Nanobody designs against a Magnetococcaceae carrier domain

The target was a carrier domain-containing protein from Magnetococcaceae, or possibly one domain of it: MQQATIAAILAEAITELNRQLPAESRLQSQDSETILVGEGGVLDSLSLITLFVAVEEQLQEQLDLSLSLLDAMADEGNMAHFHTLGRLTQWLVEQA

The starting binder was a nanobody of 112 residues: EVQLVESGGGLVQAGGSLRLSCVASGISVSTSLLAWYRQPPGNERDWVATIQRKVLIYADSVKGRFTVSRDNAKNTLYLQMNSLEPEDTATYYCWDFRKKIWGQGTLVTVSS

Modelled complex:
Amino acid sequence: MQQATIAAILAEAITELNRQLPAESRLQSQDSETILVGEGGVLDSLSLITLFVAVEEQLQEQLDLSLSLLDAMADEGNMAHFHTLGRLTQWLVEQA
Amino acid sequence: EVQLVESGGGLVQAGGSLRLSCVASGISVSTSLLAWYRQPPGNERDWVATIQRKVLIYADSVKGRFTVSRDNAKNTLYLQMNSLEPEDTATYYCWDFRKKIWGQGTLVTVSS
Repeated sequence: MQQATIAAILAEAITELNRQLPAESRLQSQDSETILVGEGGVLDSLSLITLFVAVEEQLQEQLDLSLSLLDAMADEGNMAHFHTLGRLTQWLVEQA
Repeated sequence: EVQLVESGGGLVQAGGSLRLSCVASGISVSTSLLAWYRQPPGNERDWVATIQRKVLIYADSVKGRFTVSRDNAKNTLYLQMNSLEPEDTATYYCWDFRKKIWGQGTLVTVSS
């Protein structure tokens, strides 16, 4: 239940982000191996901030989950959870 | 009501320094996701830097020259601008990402 909701939140946030980006800057895939943060990723810092805010808003609205993704990513040992779409999805399920 | 009020802009010579302030009300600068943007004359607003808690992120064009800080007691966000260049000429704005609120802006003119 919550995994499906979280996956839908992430998919919609990525779709909306891509609408705001020039075609060459867009995320080309939305599978579990899609890189969000770190080596091999295509999103610049502003795009990541924009994506995270959109996700945070939906997590609060749909799941009553209050979370700052930027703060969480900056916490020691958490960066790896943000590396790929699959890892972030799993981590968010664990927070719900 | 959330308000952001920028100040500290002015005319400065190339190579000089200037500190901008953004006084906030209705939010706490200590926990809010805040940014500095700038709009060069005749151009779109460009992102400059973002701060939330201890996370500081800068645009490449200002990294090493600009520093964001805040004074939580005064609920104020700062932008320290060093080694200013004429291309830094712009109206500088603060922005709250979550509340989607802009300040009125403060003009910085860097002369050669």

The site was mostly helical, with the target's Leu46, Ile49, Val53 and Leu70 offering a hydrophobic surface, Ser45 and the loop residue Ser68 offering hydroxyls, and Glu56, Glu57 and Asp71 carrying negative charge. The binder met it with CDR2, CDR3 and the framework residue Trp47. Numbering runs sequentially along each chain and follows no antibody scheme.

All structures and binding effects here were computed, and none was measured. Each design was built on and compared with the best so far, called the reference, which was initially the starting nanobody.

The first design combined T50N in CDR2 with F97Y in CDR3. The binder's Thr50 had rested on the target's Ile49, and Phe97 on Leu46 and Ile49. The predicted call was much weaker binding, with no reliable placement on the target. Both changes brought extra polarity to a hydrophobic surface, which may have been the cost, though their effects could not be separated.

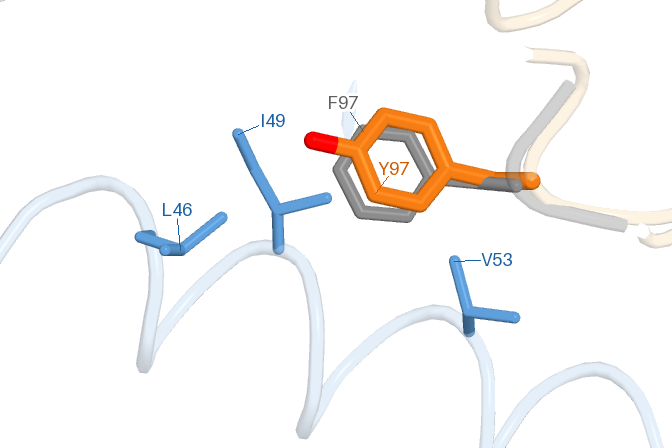
F97Y beside the target's Leu46, Ile49 and Val53, with the old side chain in gray, the new one in orange and target residues in blue. Throughout, dashed lines are the polar contacts of just the one model drawn; the text follows the consensus of the predictions, so the two can differ.

Next came L33P and Q52Y. Leu33 in CDR1 had only grazed the target's Ile49, Val53 and Leu70, while Gln52 in CDR2 had hydrogen-bonded to Ser68 and Asp71. Bearing these substitutions, the binder was predicted to bind far less strongly, and no convincing complex emerged. Proline could have distorted the backbone, or tyrosine could have been too bulky for the glutamine's polar niche.

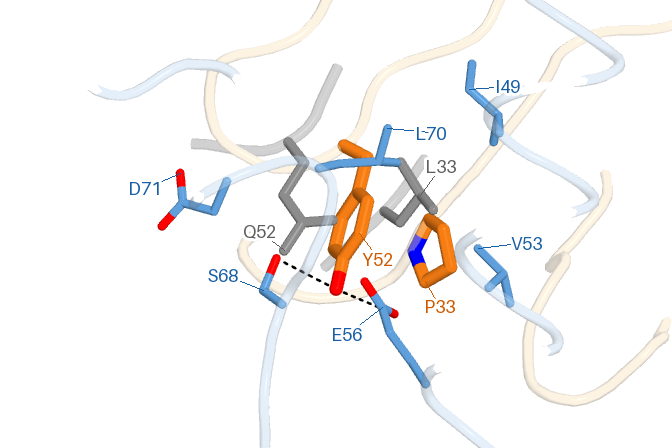
Q52Y and L33P with the target's Ile49, Val53, Glu56, Ser68, Leu70 and Asp71.

The binder was then changed by I57F and K100M. Its Ile57 in CDR2 had brushed the target's Ser45, Ile49 and Leu70, and Lys100 in CDR3 had formed a salt bridge with the target's Glu57. What followed was a severe predicted impairment, with the binding mode uncertain. Methionine cannot keep that charge pair, although the larger ring at 57 may also have contributed.

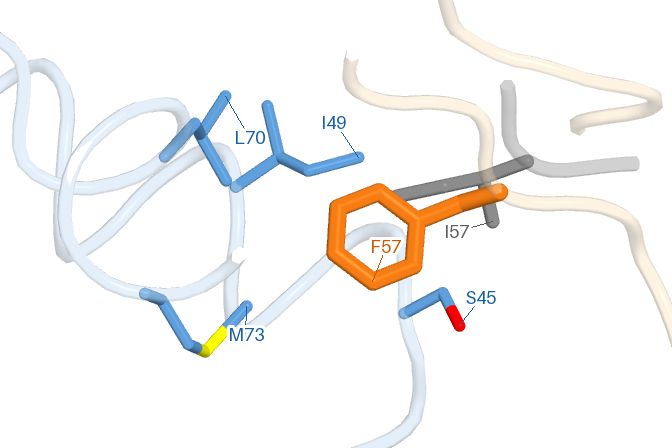
I57F with the target's Ser45, Ile49, Leu70 and Met73.

L33F and F97W enlarged the binder's Leu33, which barely reached the target, and Phe97, which lay on Leu46 and Ile49. With this pair, the binder ended up binding about as well as before in the prediction. Phe33 settled against the target's Ile49, Val53 and Leu70, Trp97 extended to Val53, and Trp47 gained Ile49, but Gln52 lost its hydrogen bond to Asp71. More hydrophobic contact brought no net benefit, so the reference stayed.

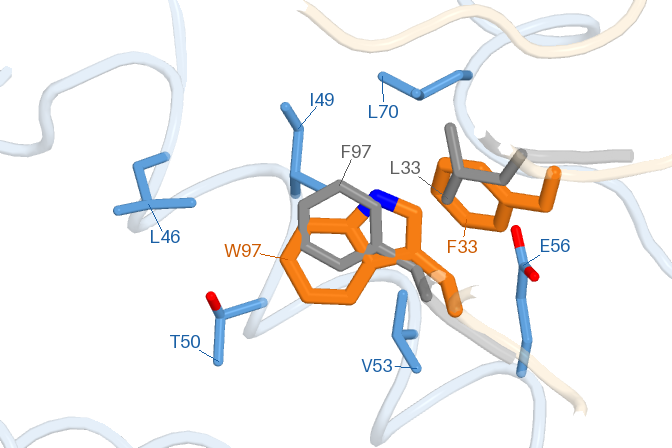
F97W and L33F with the target's Leu46, Ile49, Thr50, Val53, Glu56 and Leu70.

Another design paired T50I with R53K, both in CDR2. The binder's Thr50 had touched the target's Ile49, and Arg53 had lain against Asp71 in a salt bridge. The predicted call was essentially no effect on binding. Ile50 and Lys53 kept the same contacts, as might be expected of conservative replacements, and the pair was not carried forward.

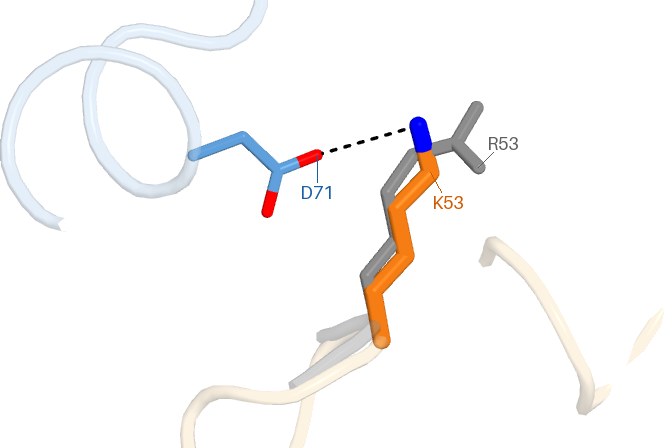
R53K beside the target's Asp71.

Q52H replaced the binder's glutamine that bonded to the target's Ser68 and Asp71. With histidine there, the binder was expected to bind less strongly. His52 still bonded to Asp71 and now touched Leu70, but the Ser68 bond disappeared, as did the contact of the binder's Trp47 with Ser45. The shorter, stiffer side chain perhaps could not reach the serine as glutamine had.

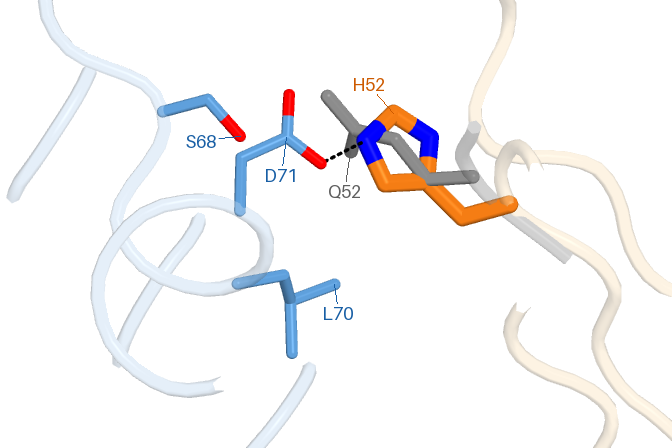
Q52H with the target's Ser68, Leu70 and Asp71.

The binder was next changed by T50I and R53N, again at the threonine on the target's Ile49 and the arginine paired with Asp71. The predicted result was enhanced binding, and this design became the reference. Ile50 stayed on Ile49, while Asn53 lay against Asp71 and hydrogen-bonded to it. Since T50I with lysine at 53 had been neutral, the difference pointed to asparagine. A short amide may fit here at less cost than a long, flexible cation.

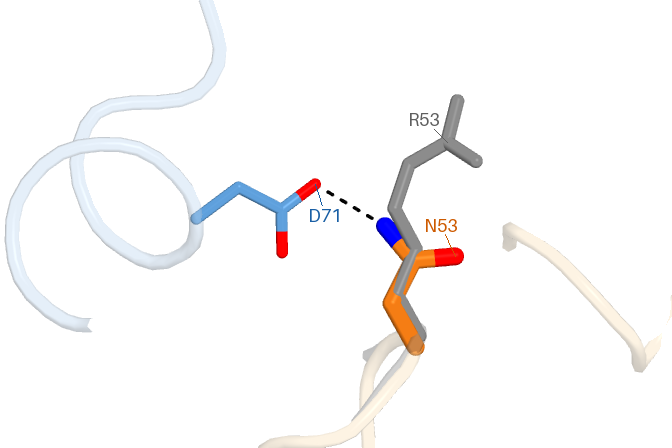
R53N beside the target's Asp71.

Q52R put a positive charge in place of the binder's Gln52, the partner of the target's Ser68 and Asp71. As for binding, the design ended up far worse in the prediction, without a trustworthy pose. Despite the acids nearby, arginine may simply have been too long for a position fitted to glutamine.

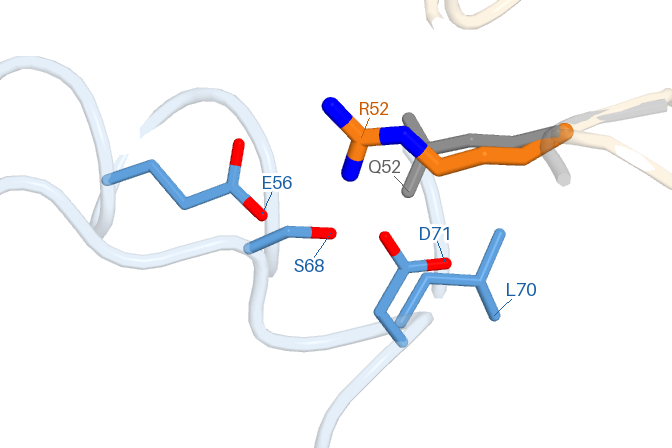
Q52R, laid onto the earlier design's pose, with the target's Glu56, Ser68, Leu70 and Asp71.

Then came R98Y in CDR3, where the binder's arginine had lain on the target's Val53 and formed a salt bridge with Glu56. The predicted call was improved binding, and the change joined Ile50 and Asn53 in the reference. Tyr98 lay across Val53 and Glu56 and hydrogen-bonded to the glutamate, although Gln52 lost its bond to Asp71. A ring with a polar group probably suited this border between hydrophobic and acidic surface.

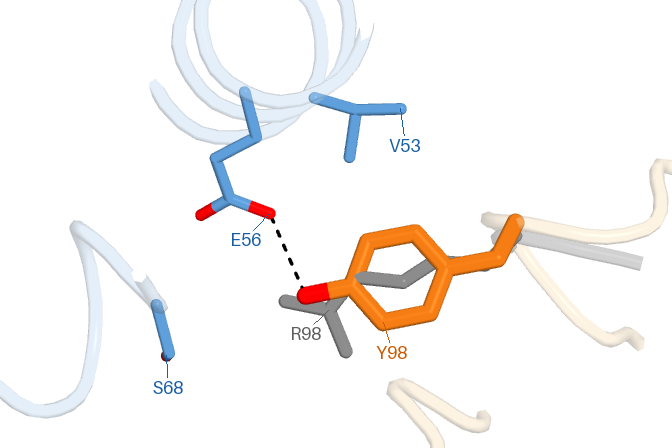
R98Y with the target's Val53, Glu56 and Ser68.

Y98R and K100G removed the binder's tyrosine from the target's Val53 and Glu56, and its lysine from Glu57. Bearing both, the binder was predicted to bind much less strongly and found no dependable pose. The first change undid the previous gain. The second removed a salt bridge and may have loosened CDR3, but its own share was unknown.

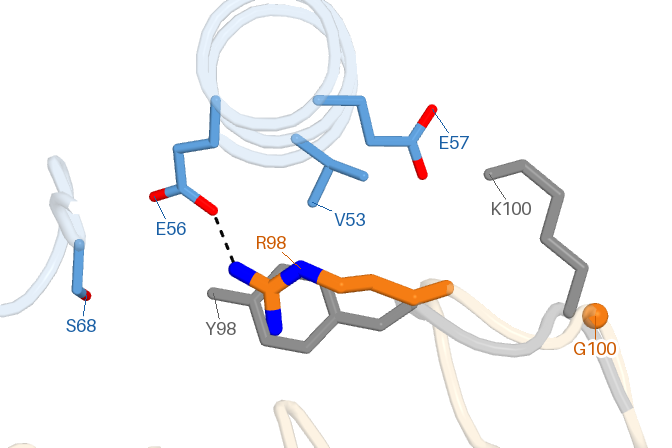
Y98R and K100G with the target's Val53, Glu56, Glu57 and Ser68.

The binder was also changed by F97W alone, at the phenylalanine covering the target's Leu46 and Ile49. What followed was a large predicted loss of binding. Trp97 kept those contacts and added the target's Thr50 and Val53, so the contacts did not explain the result. Tryptophan had been tolerated alongside L33F in the starting sequence, which suggested that its fit depended on its surroundings.

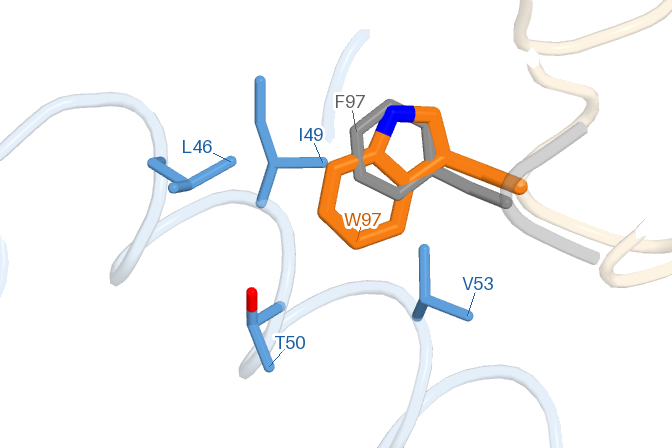
F97W with the target's Leu46, Ile49, Thr50 and Val53.

I50T and Y98H came together. The binder's Ile50 had been resting on the target's Ile49, and Tyr98 on Val53 and Glu56, with a hydrogen bond to the latter. With these changes the binder ended up with better predicted binding, and became the reference. Thr50 kept Ile49, while His98 lay on Val53 and hydrogen-bonded to both Glu56 and Glu57. The binder's Ile57 also settled onto Ile49, and Phe97 reached Val53. Histidine's engagement of both acids was an attractive explanation, but the return to threonine was not tested separately.

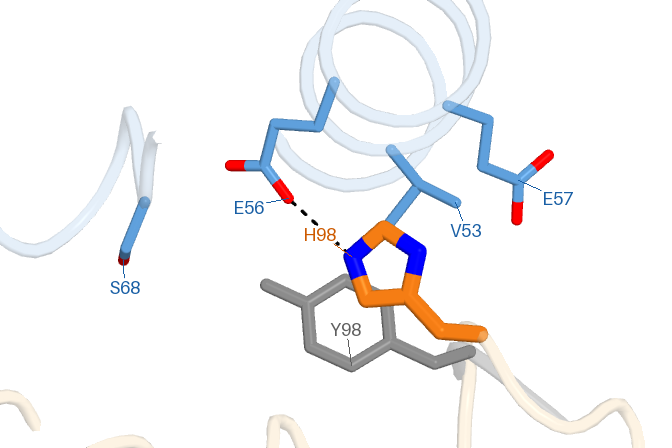
Y98H with the target's Val53, Glu56, Glu57 and Ser68.

F97I followed, replacing the binder's ring that now spanned the target's Leu46, Ile49 and Val53. The predicted call was sharply reduced binding. Ile97 retained only Val53, and a new contact between the binder's Trp47 and Ile49 did not compensate. The smaller, branched side chain apparently could not cover the patch.

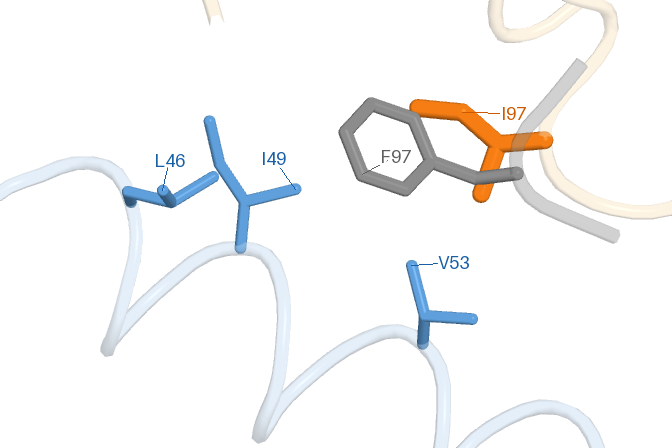
F97I with the target's Leu46, Ile49 and Val53.

I57Y altered the binder's isoleucine lying against the target's Ile49 and Leu70. Bearing tyrosine, the binder bound less strongly in the model. Tyr57 kept both contacts and added Ser45, and the binder's Leu33 closed on Leu70. These contacts gave no clear reason for the decline, though a bulky ring may have fitted less comfortably.

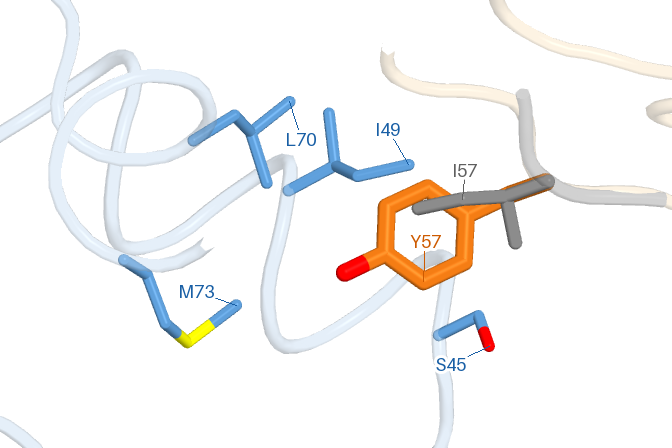
I57Y with the target's Ser45, Ile49, Leu70 and Met73.

The binder was then changed by L33Q and H98F. Leu33 had skimmed the target's Ile49, Val53 and Leu70, and His98 had lain on Val53 while bonding to Glu56 and Glu57. A marked impairment was predicted, with no well-defined complex. Phenylalanine cannot make those hydrogen bonds, and glutamine put a polar group by the hydrophobic patch, so either could have been responsible.

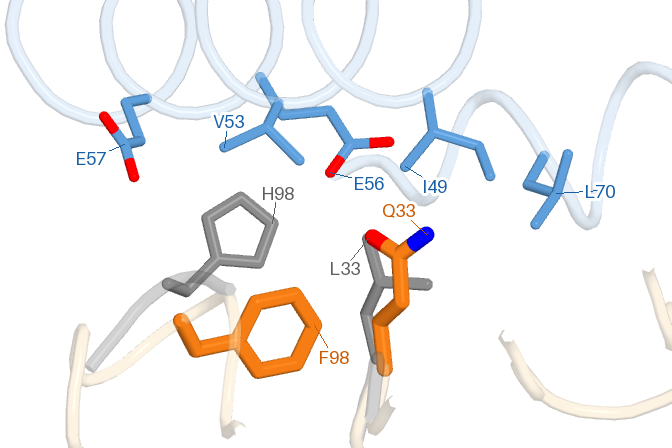
H98F and L33Q, laid onto the earlier design's pose, with the target's Ile49, Val53, Glu56, Glu57 and Leu70.

N53Y and F97L replaced the binder's asparagine bonded to the target's Asp71 and its phenylalanine on Leu46, Ile49 and Val53. Here the binder ended up with far worse predicted binding. Tyr53 leaned on Ser68 and Asp71 without the hydrogen bond, Leu97 kept only Val53, and Trp47 picked up Ile49. The resemblance to F97I suggested that losing the ring mattered, although the change at 53 may have added to the loss.

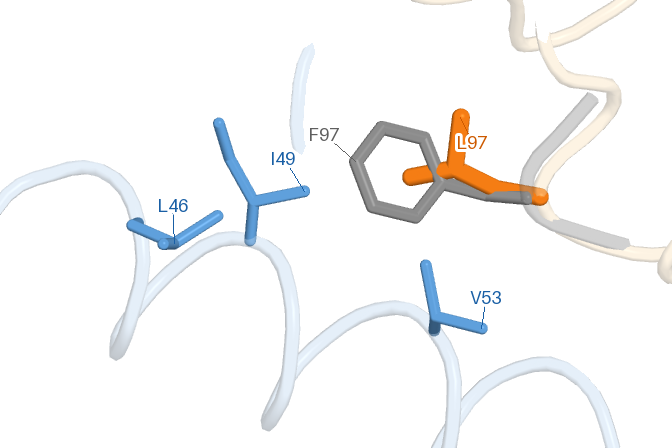
F97L with the target's Leu46, Ile49 and Val53.

K54G and H98R changed the binder's Lys54 in CDR2, which had no persistent target contact, and His98, which engaged Val53, Glu56 and Glu57. The predicted call was greatly reduced binding. Gly54 likewise stayed clear of the target. Arg98 formed a salt bridge with Glu56 and a hydrogen bond to Ser68 but left Val53 and Glu57, while Gln52 regained its bond to Asp71. Losing histidine's contacts was a plausible cause, though glycine could have unsettled CDR2.

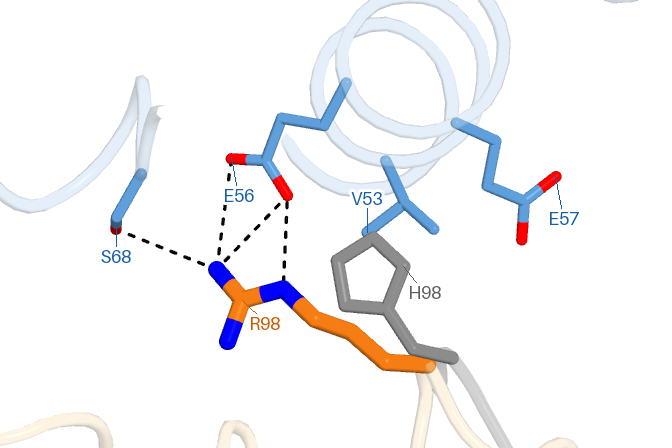
H98R with the target's Val53, Glu56, Glu57 and Ser68.

The best design overall was the reference obtained with I50T and Y98H. It differed from the start only by R53N and R98H, and was predicted to bind far better, through a confidently modelled interface.

Its sequence was: EVQLVESGGGLVQAGGSLRLSCVASGISVSTSLLAWYRQPPGNERDWVATIQNKVLIYADSVKGRFTVSRDNAKNTLYLQMNSLEPEDTATYYCWDFHKKIWGQGTLVTVSS

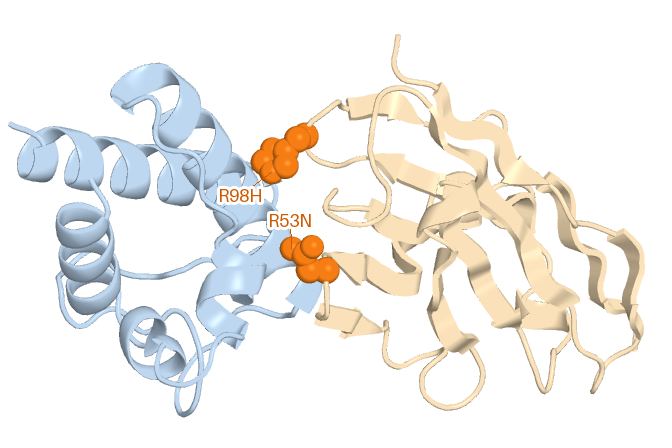
The whole final complex, with the target in pale blue, the binder in pale orange and the side chains that differ from the start as orange spheres.

For the target's hydrophobic patch, the predictions favored phenylalanine at binder position 97, covering Leu46, Ile49 and Val53. Around it lay the binder's Trp47 on Ser45 and Leu46, Thr50 on Ile49, Ile57 on Ile49 and Leu70, and Val55 on Leu70, although Trp47 and Val55 were never varied. Isoleucine also served at 50. Aliphatic residues at 97 and aromatic ones at 57 appeared only in poorer designs, and tryptophan at 97 was risky.

At the polar rim, the predictions favored glutamine at binder position 52 for the target's Ser68, asparagine at 53 for Asp71, and a hydrogen-bonding ring at 98, with histidine reaching both Glu56 and Glu57 in the best design. They also supported keeping Lys100 for Glu57, though it was only ever replaced alongside another change. They argued against bulkier residues at 52, and against assuming that every acid needs an arginine or that more contact means a better fit.